The target is a DUF2796 domain-containing protein from Betaproteobacteria.

Target sequence: MNASPFSCLLAAACLLPVPALAGPPGAHVHGAARLQVAVDGSTLNLQLETPLASLVGFEHAPRTAQQKQALQAMADRLRQANEIFTPTPAARCTLVSVELESPLLQPSPPAGGDGHADLDGSFVFRCDDAAALRDLEVGLFASFPKLRRLDVQVAGPRGQSAARLSPQQRRVSW

Starting binder sequence: NFVADLHRDLRPARTAREAWIIAKRTQRRFLREQGGHLSAEEMEEAFLQIVAVVKEVMAAKAQ

The predicted pose of the binder on its target:
Amino acid sequence: MNASPFSCLLAAACLLPVPALAGPPGAHVHGAARLQVAVDGSTLNLQLETPLASLVGFEHAPRTAQQKQALQAMADRLRQANEIFTPTPAARCTLVSVELESPLLQPSPPAGGDGHADLDGSFVFRCDDAAALRDLEVGLFASFPKLRRLDVQVAGPRGQSAARLSPQQRRVSW
Amino acid sequence: NFVADLHRDLRPARTAREAWIIAKRTQRRFLREQGGHLSAEEMEEAFLQIVAVVKEVMAAKAQ
């Protein structure tokens, strides 16, 4: 009954501090991204929102020629969105626009912000038979191996659906 | 508010493609003016607001 209180106190494993930080205020999680999918008439609209680190492994202004090339290669790959995003084949969708926005794709990337740069991608397909749209297969994980999770939200003609995709689960249906 | 910003900014849009590009730009500006990030629930709500306003605006222009 003697020295037990001291033994219990010292047995606590306090060697790994768990940061009690307030979590990030939004969905800026490295290795994760968001995709919003809307079917509107004959168009399929895809909106990608991702930390740059999920695609290229850094979020600061590029300092080396290799980092500049990685950003350009990322942008070039995303502009080939018809090879990344595969809507239901029977809908016969054709890529008609790609818009990419990021602080780090500007000629003079800004210093500052929250220290984490994002990329926003807008991809529009026109579909000959949008009524045939049922699903979307995503090739982002093969193109960007640092990406581990994609949270998808769909606003379809019959309502909304959501899925969490991964390298092993690459298709969302609606 | 965000819905009012969408209606204002979508006025020149001629196609659904243009409308979605403009709406995304509006969302980014609105987030910067609020000084923060949206929660997952706020992002979902903002997306549904964009869907609704784009449909409304494009339907009105088809008249």
């Amino acid at each position: 009954m003697n020295a037990s209180p001291f033994s219990c106190l010292l047995a606590a494993a306090c060697l790994l501090p768990v940061p009690a930080l307030a979590g990030p205020p939004g969905a800026h999680v490295h290795g994760a991204a968001r995709l919003q999918v809307a079917v509107d008439g004959s168009t399929l609209n895809l909106q990608l929102e991702t930390p740059l680190a999920s695609l290229v492994g850094f979020e600061h202004a590029p300092r080396t020629a290799q980092q500049k090339q990685a950003l350009q290669a990322m942008a070039d790959r995303l502009r080939q969105a018809n090879e990344i995003f595969t809507p239901t084949p029977a809908a016969r969708c054709t890529l008609v626009s790609v818009e990419l926005e990021s602080p780090l794709l500007q000629p003079s990337p800004p210093a500052g912000g929250d220290g984490h740069a994002d990329l926003d991608g807008s991809f529009v397909f026109r579909c000959d038979d949008a009524a045939a749209l049922r699903d979307l297969e995503v090739g982002l994980f093969a193109s960007f191996p640092k990406l581990r999770r994609l949270d998808v939200q769909v606003a379809g003609p019959r309502g909304q659906s959501a899925a969490r995709l991964s390298p092993q689960q690459r298709r969302v249906s609606w | 508010n965000f819905v009012a910003d969408l209606h204002r900014d979508l006025r020149p849009a001629r196609t659904a493609r243009e409308a979605w590009i403009i709406a995304k730009r509006t969302q980014r500006r609105f987030l910067r003016e609020q000084g923060g990030h949206l929660s997952a629930e706020e992002m979902e709500e903002a997306f549904l607001q964009i869907v609704a306003v784009v449909k409304e605006v494009m339907a009105a222009k088809a008249q």

All structures and binding outcomes here come from computation, not from experiment.

Problem: The starting design is the first baseline. Its Met43 makes a backbone hydrogen bond to target Gln36, and its Glu44, also on helix 3, rests against target Gln153. What does Met43Tyr + Glu44Arg do?

Solution: Predicted binding is about the same, so the baseline stays. Tyr43 lies against target Arg34, Gln36 and Glu49 and hydrogen-bonds to the last, while Arg44 still meets Gln153. Trading one hydrogen bond for another may leave little net change.

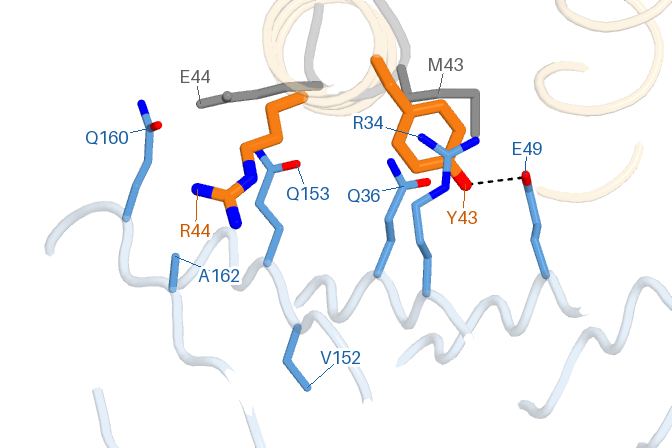
Met43Tyr + Glu44Arg, with old side chains in gray, new ones in orange, and target residues including Arg34, Gln36, Glu49 and Gln153 in blue. The close-ups each come from a single predicted structure, whose polar contacts are dashed; the text counts only contacts that most of the models share.

Problem: On binder helix 2, Trp20 sits against target Ala38 and Asn45. How does Trp20Tyr fare?

Solution: This mutant is a far better predicted binder and becomes the baseline. Tyr20 keeps those contacts and adds a hydrogen bond to target Asp40, which also gains a salt bridge with binder Lys55. Tyrosine probably suits the site because it preserves aromatic packing while offering a hydroxyl to the carboxylate.

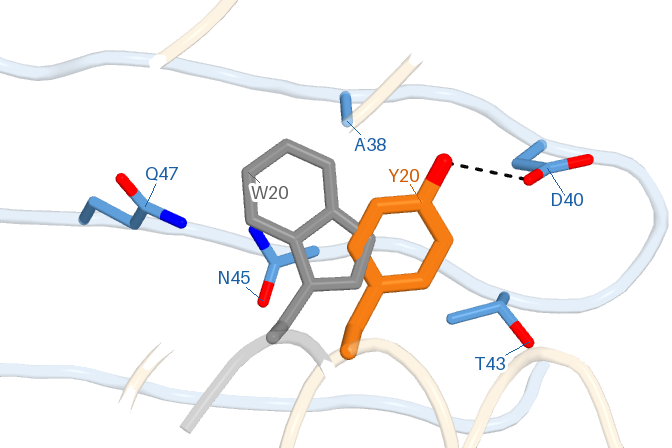
Trp20Tyr beside target Ala38, Asp40 and Asn45.

Problem: Phe47, on binder helix 3, covers target strand residues Gln36, Val37, Ala38, Gln153 and Ala155, while binder Val54 only grazes target Asp40. What follows from Phe47Arg + Val54Met?

Solution: The result is a far poorer predicted binder, and it is dropped. It cannot be placed reliably on the target, so its contacts are unknown. Putting a charge on a largely nonpolar patch is a plausible cause, though the swaps are not tested separately.

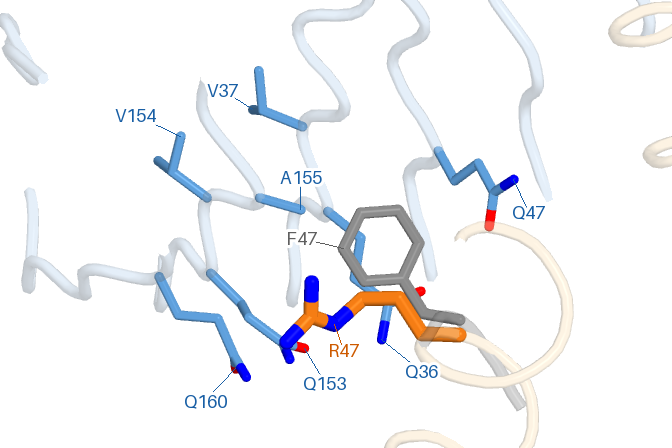
Phe47Arg, overlaid on the baseline pose, near target Gln36, Val37, Gln153 and Ala155.

Problem: On binder helix 2, Ala16 lightly brushes target Asp40 and Thr43, and Arg25 forms a salt bridge with target Glu99. What is the effect of Ala16Glu + Arg25Glu?

Solution: Predicted binding is far poorer, and the baseline holds. No dependable pose emerges. Both swaps would bring negative charge toward acidic target residues, so repulsion is a likely explanation, with either or both responsible.

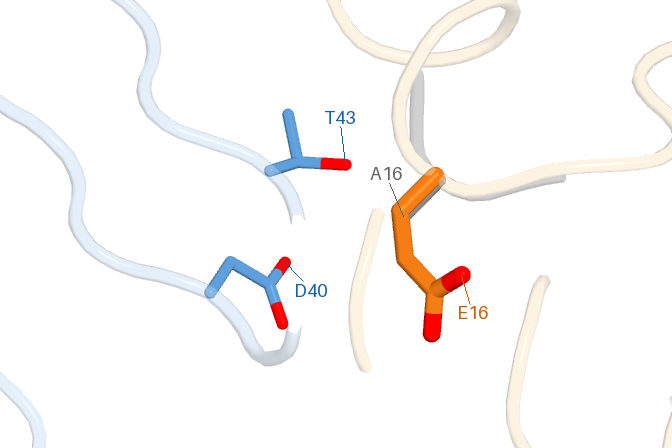
Ala16Glu, overlaid on the baseline pose, near target Asp40 and Thr43.

Problem: Gln27, on binder helix 2, has no lasting contact with the target. Does Gln27Leu matter?

Solution: It gives a far poorer predicted binder and is set aside. The mutant has no trustworthy pose, and the baseline's contacts do not explain the loss. A polar side chain may be preferred this close to target Gln47.

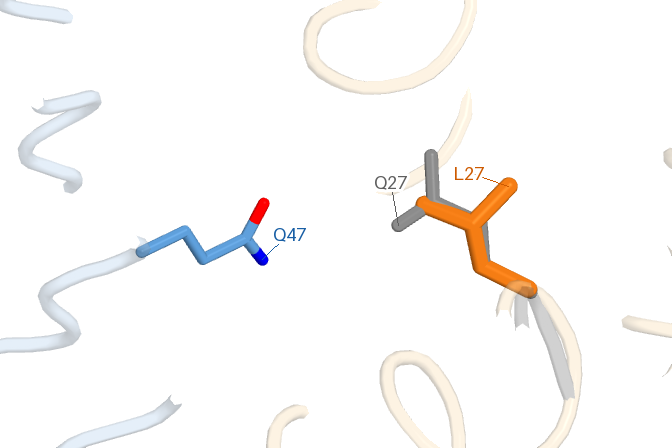
Gln27Leu, overlaid on the baseline pose, near target Gln47.

Problem: Lys24, on binder helix 2, leans on target Gln47 and forms a salt bridge with target Glu49. Ile50, on helix 3, makes no consistent target contact. How does Lys24Val + Ile50Val compare?

Solution: The pair makes a far poorer predicted binder and is not kept. Val24 still touches Gln47, but the bridge to Glu49 is gone, the pose shifts, and binder Lys55 loses its bridge to target Asp40. Valine's inability to hydrogen-bond through its side chain may matter at position 24, or the smaller residue at 50 may disturb the binder's own packing.

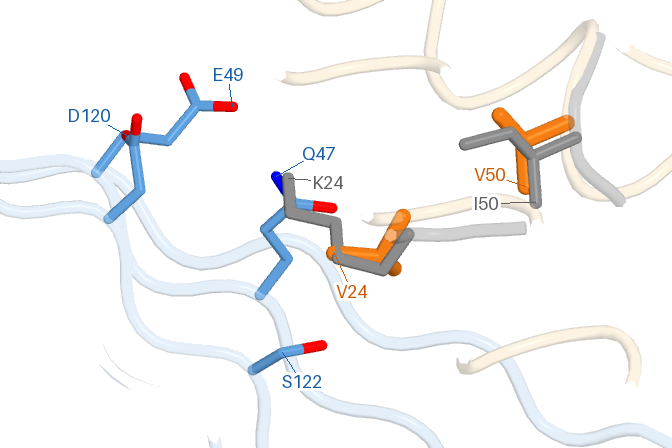
Lys24Val + Ile50Val with target Gln47, Glu49, Asp120 and Ser122.

Problem: Binder Lys24 therefore still meets target Gln47 and Glu49. What happens with Lys24Asn?

Solution: A far better predicted binder results, and Asn24 joins Tyr20 in the baseline. Asn24 hydrogen-bonds to target Asn45 and nestles against Gln47 and Ser122. Binder Gln27 gains a hydrogen bond to target Gln47 and binder Arg32 a salt bridge to target Glu101, although binder Arg28 loses its bridge to target Asp120. The lysine's charge is evidently dispensable, and a short amide seems to fit these neutral polar neighbours better.

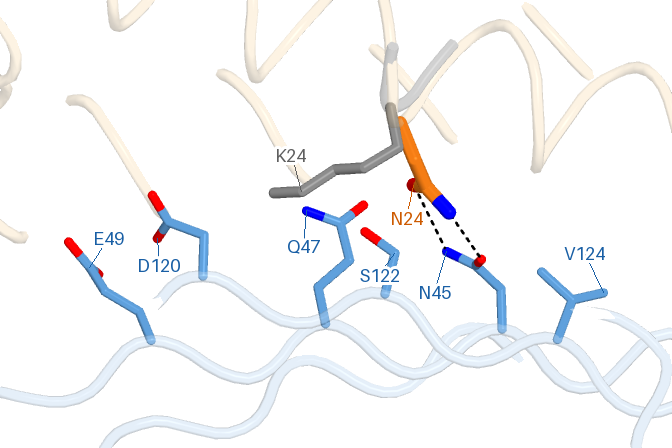
Lys24Asn among target Asn45, Gln47, Glu49 and Ser122.

Problem: On binder helix 2, Arg17 touches target Thr43, Val124 and the similarly charged Arg126, while Leu31 has no regular target partner. What comes of Arg17Pro + Leu31Lys?

Solution: The mutant is a better predicted binder, and both swaps are carried forward. Pro17 rests against target Arg126, Lys31 forms salt bridges with target Glu49, Asp118 and Asp120, and binder Phe47 now also reaches target Val154. Relief of repulsion and new charge pairing could each contribute, but their shares cannot be separated.

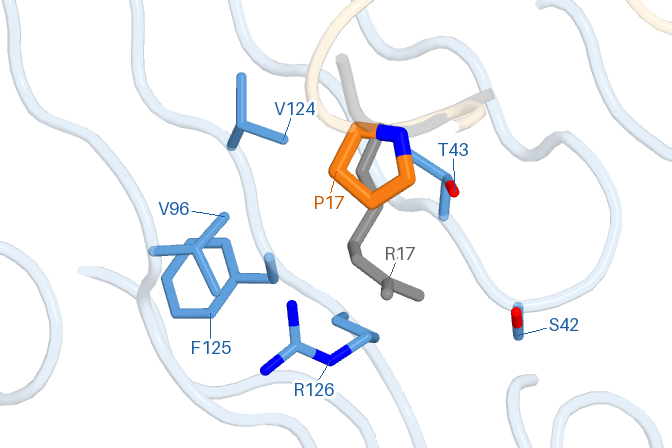
Arg17Pro near target Thr43, Val124 and Arg126.

Problem: Ala40, on binder helix 3, just skims target Arg34. What does Ala40Asp bring?

Solution: Predicted binding hardly moves, and alanine stays. The new aspartate does form a salt bridge with Arg34, but the attraction may only repay the cost of drawing both charges away from water.

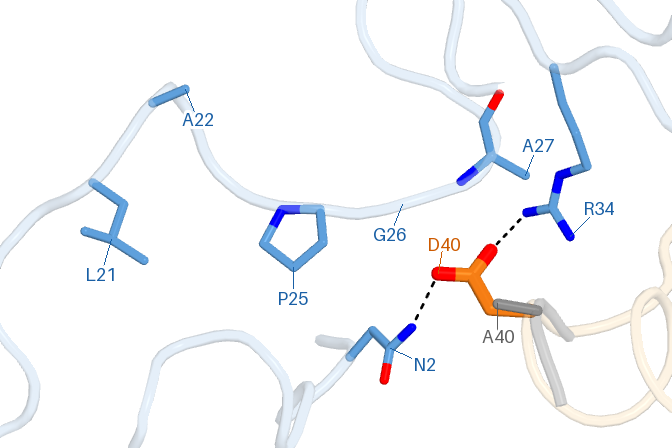
Ala40Asp with target Pro25, Gly26 and Arg34.

Problem: Ile21, on binder helix 2, lies against target Ser97 and Val124. How does Ile21Arg turn out?

Solution: It is a comparable predicted binder, leaving the baseline unchanged. Arg21 keeps the contact with Ser97 but not with Val124, which suggests that the isoleucine's nonpolar contact is not decisive.

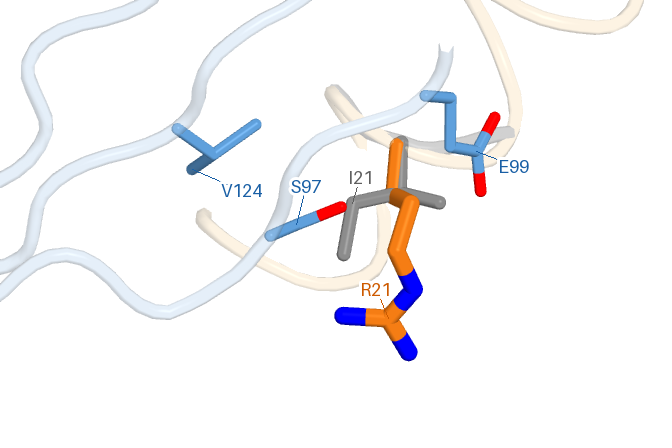
Ile21Arg beside target Ser97, Glu99 and Val124.

Problem: Binder Glu44 sits against target Gln153. What changes with Glu44Phe?

Solution: The mutant is level with the baseline in predicted binding and is not adopted. Phe44 touches target Gln36 as well as Gln153, binder Ala40 meets target Arg34, and binder Phe47 meets target Gln47. Meanwhile, binder Lys31 loses its bridge to target Asp118 and its packing against Asp120, and binder Met43 parts from Arg34. Gains and losses may cancel.

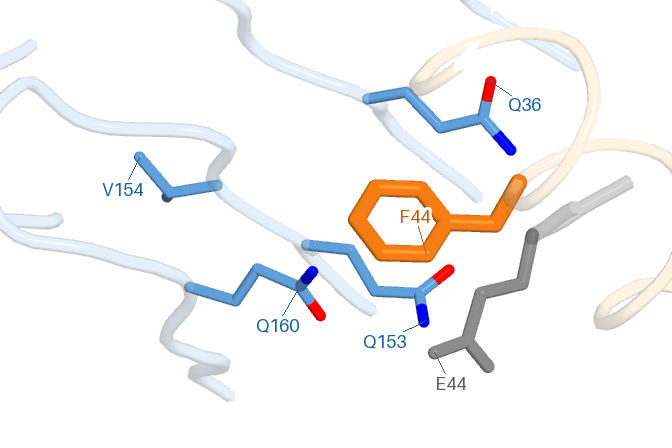
Glu44Phe near target Gln36, Gln153 and Gln160.

Problem: Binder Gln27 now hydrogen-bonds to target Gln47. Where does Gln27His leave the design?

Solution: Predicted binding is much the same, so glutamine remains. His27 preserves the hydrogen bond, though binder Lys31 loses its bridge to target Asp118. Together with the leucine result on an earlier baseline, this suggests that position 27 favors a side chain able to hydrogen-bond.

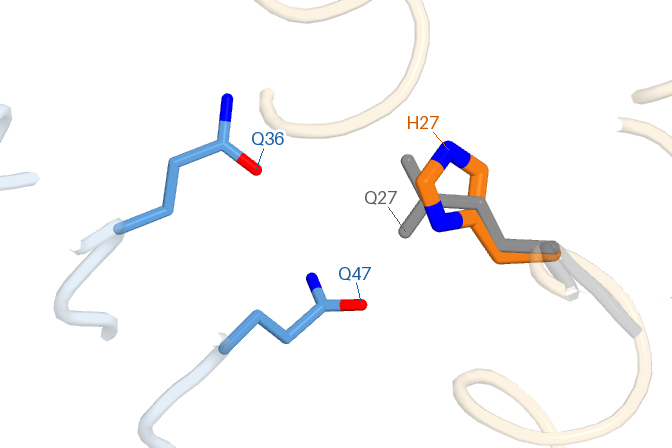
Gln27His with target Gln36 and Gln47.

Problem: His37, in the binder loop between helices 2 and 3, has no persistent target contact. Binder Phe47 spans target Gln36 to Ala38 and Gln153 to Ala155. What does His37Met + Phe47Arg do?

Solution: This is a far poorer predicted binder, and it is discarded. The binder adopts a different pose, with Met37 against target Pro103 and Ala117, and Arg47 beside the positive charge of target Arg34. Both mutants carrying Arg47 fare badly, which points toward the arginine without isolating it.

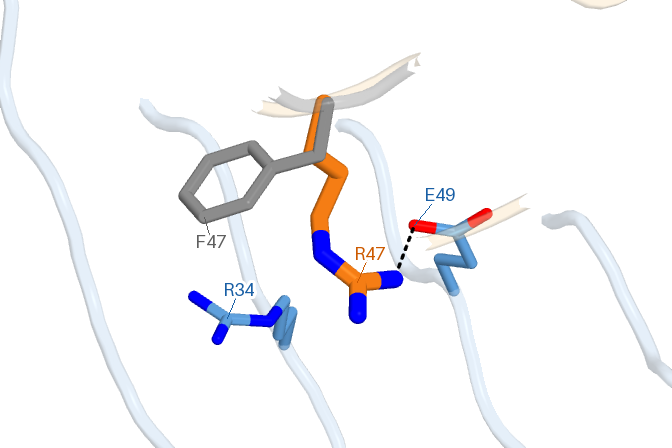
Phe47Arg, with the baseline binder overlaid on the mutant's pose, near target Arg34 and Glu49.

Problem: Binder Leu38, in the same loop, lacks a stable target contact, and Phe47 still covers its patch on the target strands. How about Leu38Tyr + Phe47Asn?

Solution: The two swaps yield a similar predicted binder, and neither is kept. Asn47 touches target Gln36 and hydrogen-bonds to the backbone of target Val37, while Tyr38 makes a backbone hydrogen bond to target Arg34. Binder Val51 gains contact with target Ala38, binder Met43 trades its hydrogen bond to Gln36 for packing, and binder Lys31 loosens its hold on target Asp118 and Asp120. The ring thus appears replaceable here, perhaps because the new hydrogen bonds compensate.

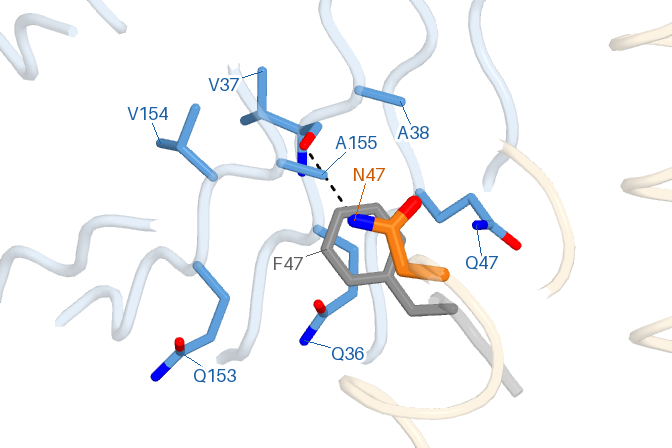
Phe47Asn over target Gln36, Val37, Ala38 and Ala155.

Problem: Binder Pro17 rests against target Arg126. What is the result of Pro17Glu?

Solution: There is no clear change in predicted binding, and proline stays. Glu17 contacts target Val124 and Arg126 without forming a salt bridge, and binder Lys31 loses its bridge to target Glu49. Proline's particular shape seems unnecessary, and both residues avoid placing a positive charge beside Arg126.

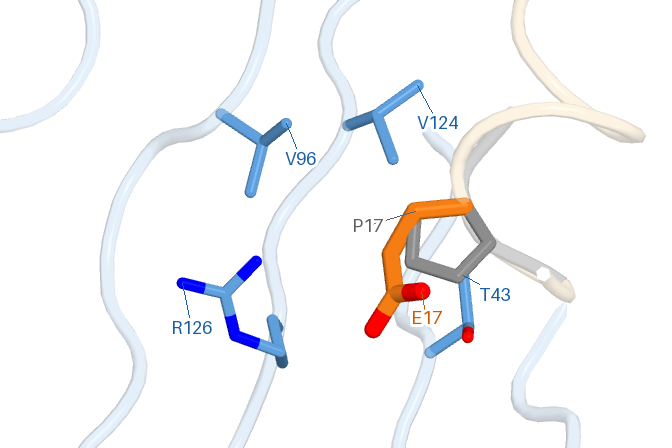
Pro17Glu near target Thr43, Val124 and Arg126.

Problem: Binder His37 has no steady partner on the target, while binder Met43 touches target Arg34 and Glu49 and makes a backbone hydrogen bond to Gln36. How does His37Arg + Met43Arg fare?

Solution: As a predicted binder it roughly matches the baseline, which stands. Arg37 hydrogen-bonds to the backbone of target His116. Arg43 keeps the bond to Gln36 and forms salt bridges with target Glu49 and Asp120. Binder Lys31 already pairs with those acids, so another positive charge may add little.

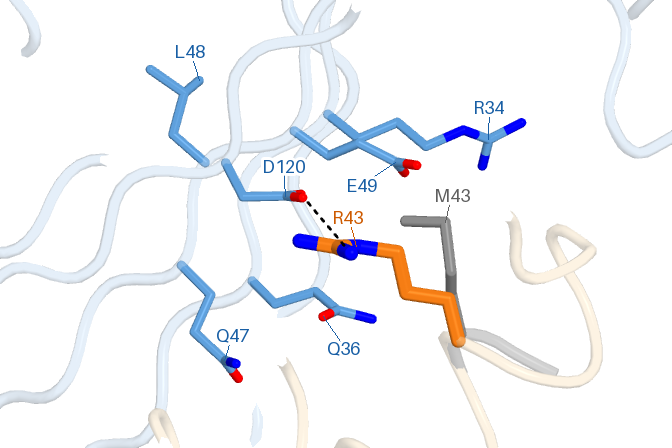
Met43Arg among target Arg34, Gln36, Glu49 and Asp120.

The best design overall carries Arg17Pro + Trp20Tyr + Lys24Asn + Leu31Lys. It is a far better predicted binder than the start, and its interface is modelled with confidence.

Final sequence: NFVADLHRDLRPARTAPEAYIIANRTQRRFKREQGGHLSAEEMEEAFLQIVAVVKEVMAAKAQ

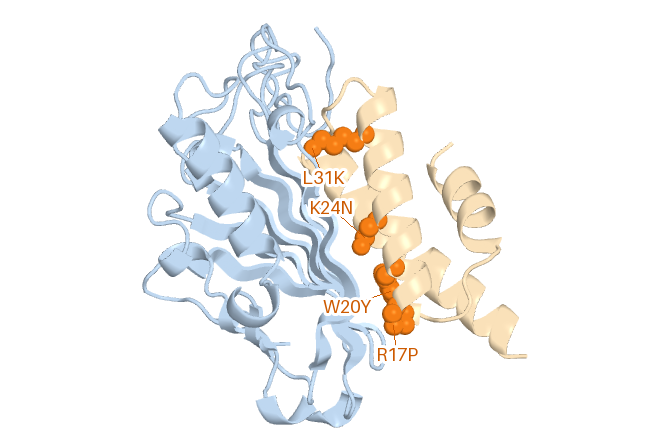
The whole final complex, with the target in pale blue, the binder in pale orange, and side chains that differ from the start as orange spheres.

The predictions favor a binder whose helix 2 matches the polar side chains on the target's strands. The clearest preferences are tyrosine at binder position 20, hydrogen-bonding to target Asp40, and asparagine at 24, hydrogen-bonding to target Asn45. Glutamine or histidine at 27 suits target Gln47. Positive residues at binder positions 25, 28 and 32 meet target Glu99 and Glu101, while lysine at 31, favored together with the removal of arginine at 17, meets target Glu49, Asp118 and Asp120.

On helix 3, binder Lys55 pairs with target Asp40, and position 47 appears to want an uncharged side chain over target Val37, Ala38 and Ala155. Phenylalanine serves, as does asparagine when accompanied by Tyr38. Binder positions 21, 40, 43 and 44 tolerate the swaps tried, but extra salt bridges from 40 or 43 bring no predicted gain. The predictions argue against leucine at 27 and, less certainly because they come in paired swaps, against arginine at 47, valine at 24, and glutamate at 16 and 25.